Scientist: How does a helical minibinder grip a patch of beta strands where greasy side chains lie among hydroxyls and charges? It must cover the former without stranding the latter. Our target is DNA topoisomerase IV from Kordia, possibly just one domain.

Target sequence: MKNYIFSICILIVFSSCYQAELNCNDFKTGTFEFTYEIDGVTKTGKSVRTDTLSIDYYDNKIDTFTIRWVNECEFIGQKLRPLNYPDSKPIQMKILSTTENSYLLEYNLLEDPSTKKRGTVIKLN

Starting binder, 64 residues: QPDASESFADALRLVLEIYDENGGGKIPKPAAMIIKEFAEANKDKLTKEQRELYEEVLRRYKQQ

A model of the two together, with the target as the first chain:
Amino acid sequence: MKNYIFSICILIVFSSCYQAELNCNDFKTGTFEFTYEIDGVTKTGKSVRTDTLSIDYYDNKIDTFTIRWVNECEFIGQKLRPLNYPDSKPIQMKILSTTENSYLLEYNLLEDPSTKKRGTVIKLN
Amino acid sequence: QPDASESFADALRLVLEIYDENGGGKIPKPAAMIIKEFAEANKDKLTKEQRELYEEVLRRYKQQ
């Protein structure tokens, strides 16, 4: 009697492990706020993304990136006006999970997966 | 290190080219707001060219 009740509760808990719904199309374009770190200090930036372009305002700079979507949840960014050859390297970006107004981003240099980092992005509108 | 103001002129030109060349597509409100935020934060540092480009972006945004 009590053992069946505990077993049912255990099955319900395991059944409640939903994978996050992945709605990458909700984040293709819009206004975003993102966090980044410099020397252990967390800072915020803002971004506007269109189908092919991102305009980022961060650290009192504006930078423009070209955007190329390679599938529903993965895109490549490349700075339009790079300072030098290392600054020109394409960045691979993967949306790993989404909520109603945010996504978890994994990003790395396209040529070097060992540079992988993660950040949270919030859609403002 | 490039000056943030050097990148601003490039962003302004790109906005004016993309939305003009694509059959007069409208400048998105978020793009105009980010541009305005940067311009106000750096108002004493804008070159003549940057101010003229910025005013043209605002003019188009207000008129569309």

Colleague: Every structure and outcome here is computed, with no experimental confirmation.

Scientist: The first mutant combines A4V, D10T and L14F. Binder Ala4 has no lasting contact, Asp10 forms a salt bridge with target Arg81, and Leu14 rests on target Leu53. How does engagement change?

Colleague: Predicted engagement is about the same, so the starting design remains our reference, the best so far. Thr10 touches Arg81 without the bridge, Phe14 adds target Leu80, and Val4 finds no partner. Gain and loss may cancel.

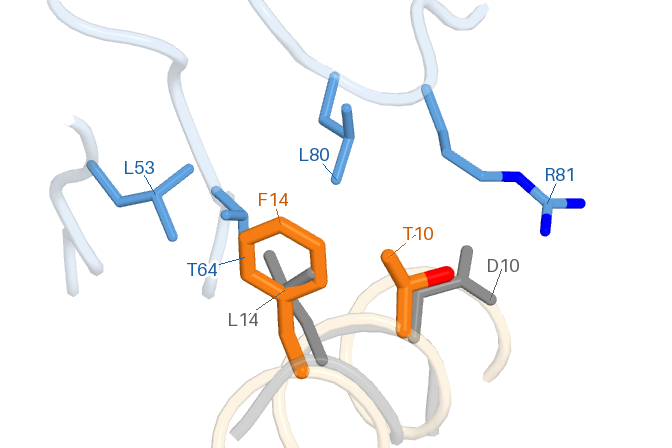
L14F and D10T near target Leu53, Leu80 and Arg81, with old side chains gray, new ones orange and target residues blue. Throughout, dashed lines are the polar contacts of just the one model drawn; only those that persist from model to model count as bonds in the text.

Scientist: D3E and I35F replace residues with no steady hold on the target. Is this a better binder?

Colleague: Yes, it is predicted to be far better and becomes the reference. Phe35 lies against target Ile55 and Ile62. The binder shifts, its Ser5 meeting target Lys61 and its Ser7 hydrogen bonding to the Ile62 backbone. Glu3 stays free, so the ring probably helps by filling a hydrophobic gap, though neither replacement is isolated.

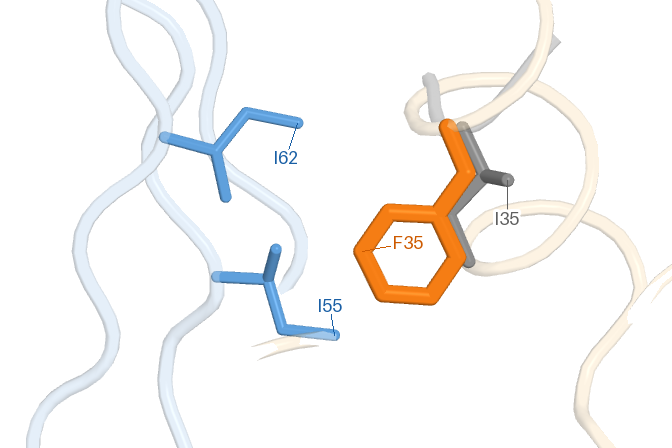
I35F beside target Ile55 and Ile62.

Scientist: F35I removes that ring, while F38Y alters one lying on target Tyr57, Lys61 and Ile62. Does the pair raise binding?

Colleague: No, it sharply lowers predicted binding. Tyr38 keeps those partners, but Ile35 loses contact, and the shifted binder gives up its Ser5 and Ser7 interactions. That supports a role for Phe35, although the added hydroxyl could also cost something.

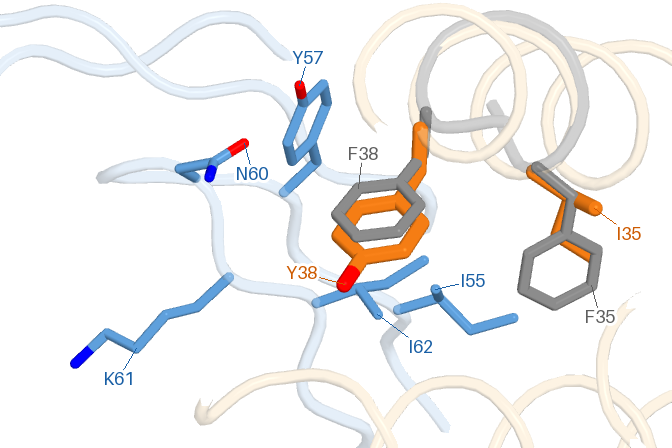
F38Y and F35I near target Ile55, Tyr57, Lys61 and Ile62.

Scientist: Binder Ser7, Phe8 and Phe38 all contact target Ile62. True or false: S7Y, F8M and F38N together weaken binding.

Colleague: True, it is predicted to be far weaker, with no reliable placement of the binder. Losing two rings around Ile62 is a plausible cause, but Tyr7 may contribute.

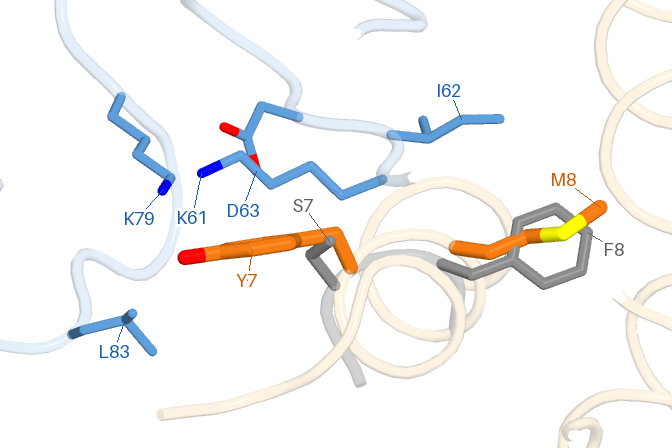
S7Y and F8M, overlaid on the reference's position, near target Lys61, Ile62 and Asp63.

Scientist: Take L14A, Y19H and P30E. Leu14 rests on target Leu80, Tyr19 grazes target Thr50, and Pro30 meets target Val48. Tighter or looser?

Colleague: Looser than the reference, by prediction. Ala14 only brushes the target, His19 has no steady partner, and Glu30 meets target Thr31. These contacts don't single out a cause.

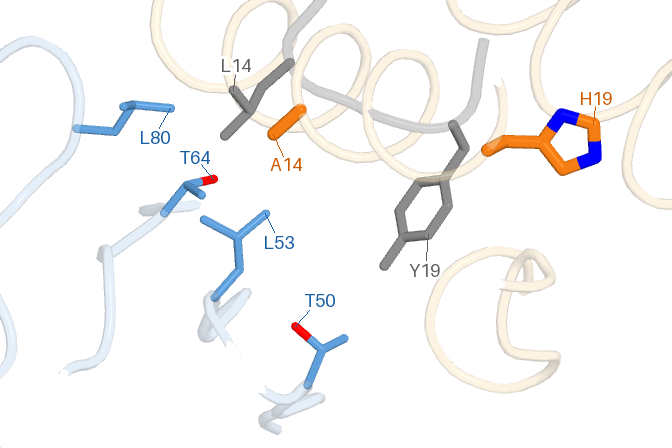
L14A and Y19H near target Thr50, Leu53, Thr64 and Leu80.

Scientist: Now F8R, Y19R and E37K. Phe8 covers target Ile62, Tyr19 skims target Thr50, and Glu37 touches target Tyr57 while pairing with target Lys46. Stronger, weaker or unchanged?

Colleague: Much weaker in the prediction, with no dependable bound arrangement. Lys37 may repel Lys46, and Arg8 would put charge against a greasy surface, but their effects can't be separated.

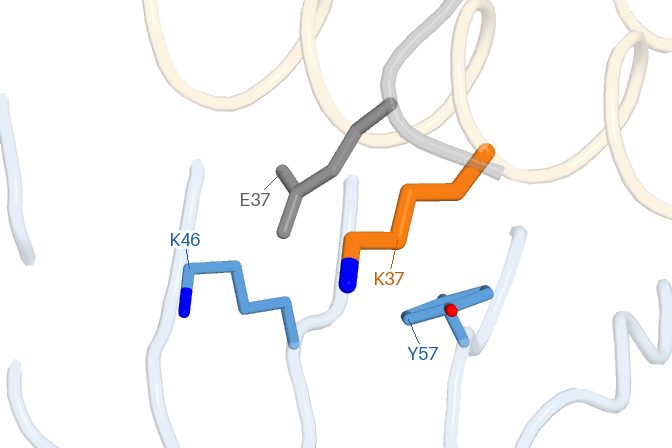
E37K beside target Lys46 and Tyr57.

Scientist: Binder Ser5 sits in a loop against target Lys61. What does S5Y do to engagement?

Colleague: It weakens predicted engagement. Tyr5 makes no lasting contact, and new interactions elsewhere, including a hydrogen bond from binder Ser7 to target Asp63, don't compensate. The ring may not fit where serine does.

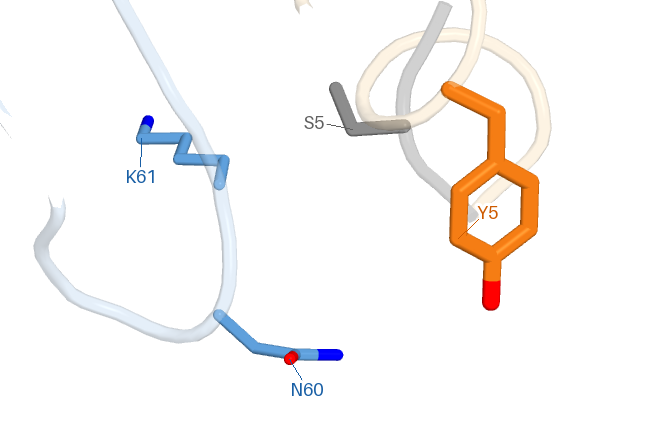
S5Y near target Asn60 and Lys61.

Scientist: Ile34, on the binder's second helix, nestles against target Lys46, Val48 and Tyr57. Does I34W make a better binder?

Colleague: No, a far poorer one is predicted, and its position on the target is uncertain. Tryptophan is probably too bulky for that space.

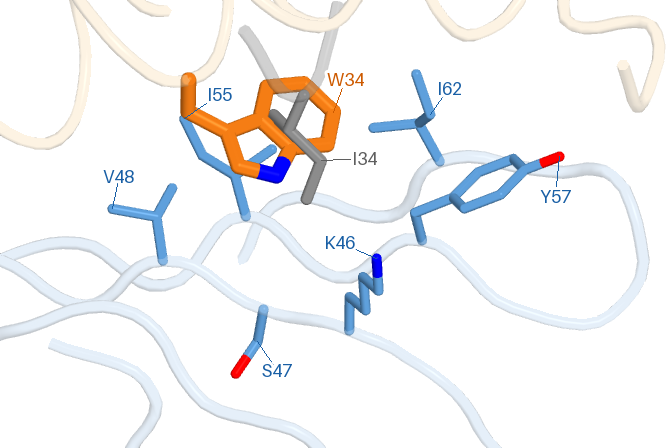
I34W among target Lys46, Val48, Ile55 and Tyr57.

Scientist: L14A alone trims the first-helix side chain resting on target Leu80. Does that raise binding?

Colleague: It does in the prediction, and this becomes the reference. Ala14 only grazes target Thr64 and Leu80, but binder Tyr19 gains a hydrogen bond to target Thr50, and Ile34 reaches target Ser47. Less bulk may let the helices settle differently.

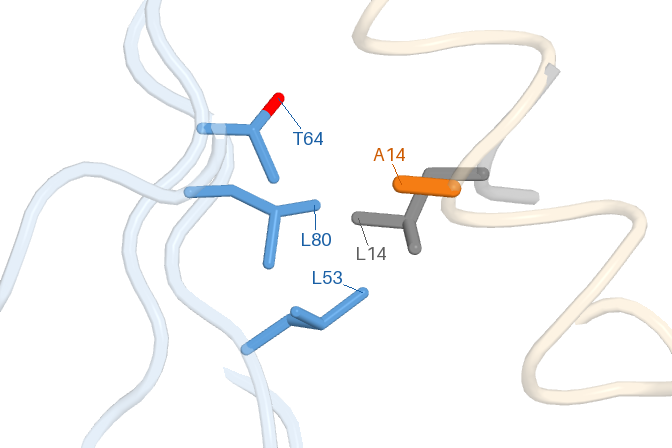
L14A near target Leu53, Thr64 and Leu80.

Scientist: Binder Asp10 pairs with target Arg81, Ala11 brushes target Ile62 and Thr64, and Leu16 has no steady partner. True or false: D10S, A11S and L16I weaken binding.

Colleague: False, predicted binding strengthens, and all three carry forward. Ser11 hydrogen bonds to the backbones of Ile62 and Thr64 and to the Thr64 side chain. Ser10 gives up the salt bridge and Ile16 stays free, while binder Glu6 gains target Leu83. A small hydroxyl satisfying the strand's polar groups is the likeliest benefit, though it isn't isolated here.

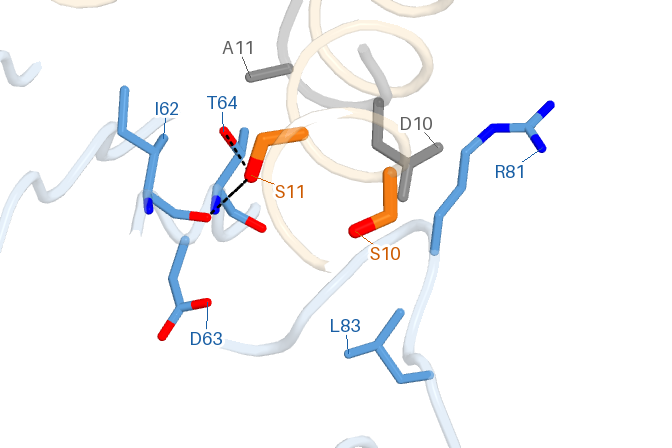
A11S and D10S near target Ile62, Thr64, Arg81 and Leu83.

Scientist: S10M and S11M replace both serines, one skimming target Arg81 and Leu83, the other bonded to that strand. Is the hold tighter or looser?

Colleague: Far looser, as modelled, and no trustworthy complex emerges. Methionine can't reproduce the hydroxyl's bonds at position 11 and may crowd the strand.

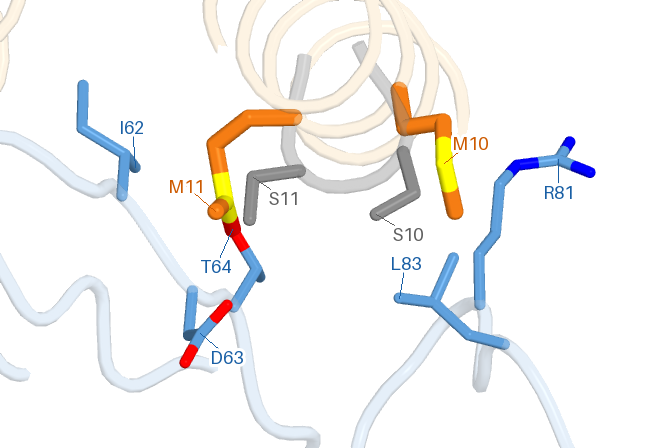
S11M and S10M near target Ile62, Thr64, Arg81 and Leu83.

Scientist: Binder Ile34 now touches target Lys46, Ser47, Val48, Ile55 and Tyr57. Where does I34F fall: stronger, weaker or unchanged?

Colleague: Much weaker, by prediction. Phe34 keeps those neighbours and adds target Asp56, so the contacts alone don't explain it. Taken with tryptophan, it suggests that this spot suits a compact aliphatic shape over a ring.

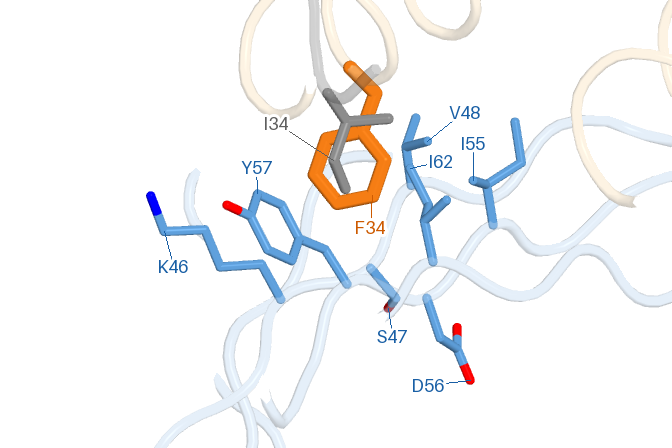
I34F among target Lys46, Val48, Ile55, Asp56 and Tyr57.

Scientist: Consider S10W, Y19W and E37M. Ser10 lightly touches target Arg81 and Leu83, Tyr19 now lies on target Leu53, and Glu37 bridges to target Lys46. How does engagement respond?

Colleague: Computed engagement falls greatly. Trp10 leans on Arg81 and Leu83, but Trp19 loses contact, Met37 cannot form the bridge, and binder Ser11 loses its bond to the target Thr64 backbone. Any of these losses could matter.

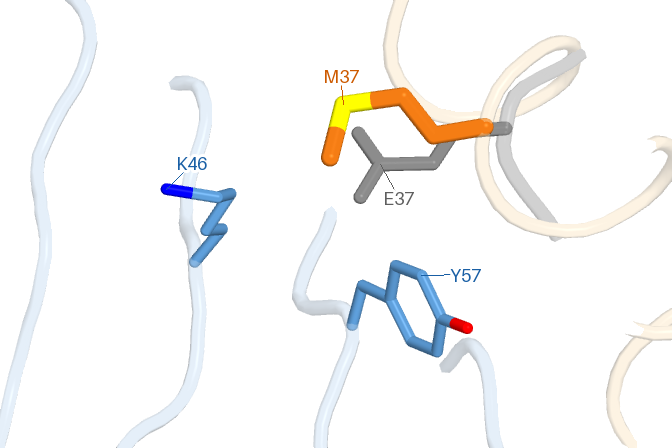
E37M beside target Lys46 and Tyr57.

Scientist: E37I changes only that glutamate, which lies against target Lys46 and Tyr57. Is this mutant better than the reference?

Colleague: No, it is predicted to be poorer. Ile37 keeps Tyr57 but loses Lys46. The charge pair probably matters, which fits the lysine and methionine mutants too.

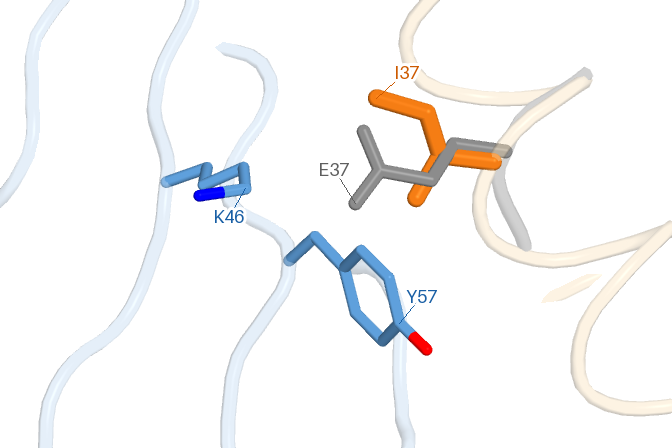
E37I beside target Lys46 and Tyr57.

Scientist: Binder Pro30 rests on target Val48. Does P30E alone raise binding?

Colleague: It doesn't; predicted binding is about flat, so proline stays. Glu30 also touches Val48, suggesting a tolerant position. That casts suspicion on Y19H in the earlier mutant with L14A and P30E, although the background differs.

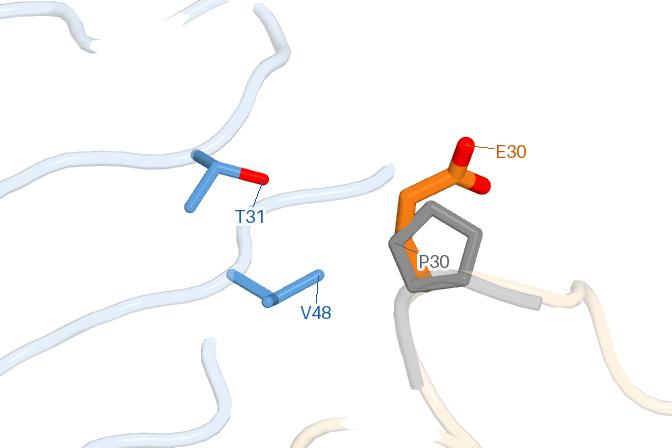
P30E near target Thr31 and Val48.

Scientist: Binder Ser11 hydrogen bonds to target Ile62 and Thr64, and S11T keeps a hydroxyl there. True or false: it weakens binding.

Colleague: True, and the predicted loss is large. Thr11 keeps the Thr64 bonds but loses the one to the Ile62 backbone, and binder Ala14 and Glu17 lose their packing against target Thr64 and Leu80, respectively. The extra methyl probably disturbs a close fit.

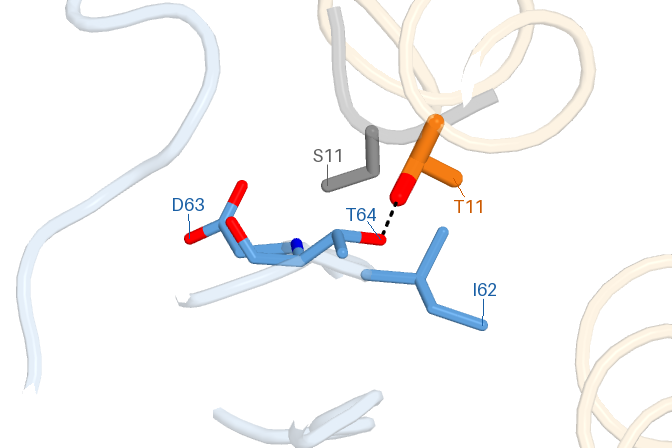
S11T near target Ile62, Asp63 and Thr64.

Scientist: Which design comes out best overall?

Colleague: The one carrying D3E, D10S, A11S, L14A, L16I and I35F. It is predicted to bind far better than the start, with a confidently modelled interface.

Final sequence: QPEASESFASSLRAVIEIYDENGGGKIPKPAAMIFKEFAEANKDKLTKEQRELYEEVLRRYKQQ

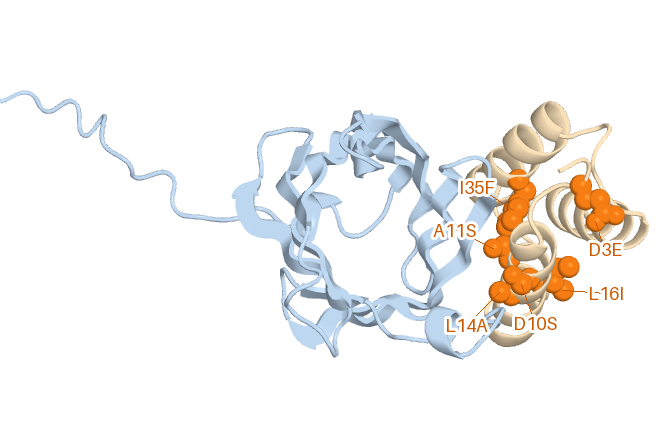
The final complex, with the target pale blue, the binder pale orange and side chains that differ from the start as orange spheres.

Scientist: So what does this target want from a binder?

Colleague: On the binder's first helix, the predictions favor small residues: serine at 11, bonding to target Ile62 and Thr64, and alanine at 14. Just before them, Ser5 meets target Lys61 and Ser7 bonds to the strand backbone. Binder Phe8, Phe35 and Phe38 surround target Ile62, though their support comes from combined replacements. On the second helix, the predictions favor isoleucine at 34 and glutamate at 37, opposite target Lys46, while position 30 accepts proline or glutamate. They argue against tyrosine at 5, anything larger than serine at 11, aromatic rings at 34, losing the negative charge at 37, and stripping away the phenylalanines.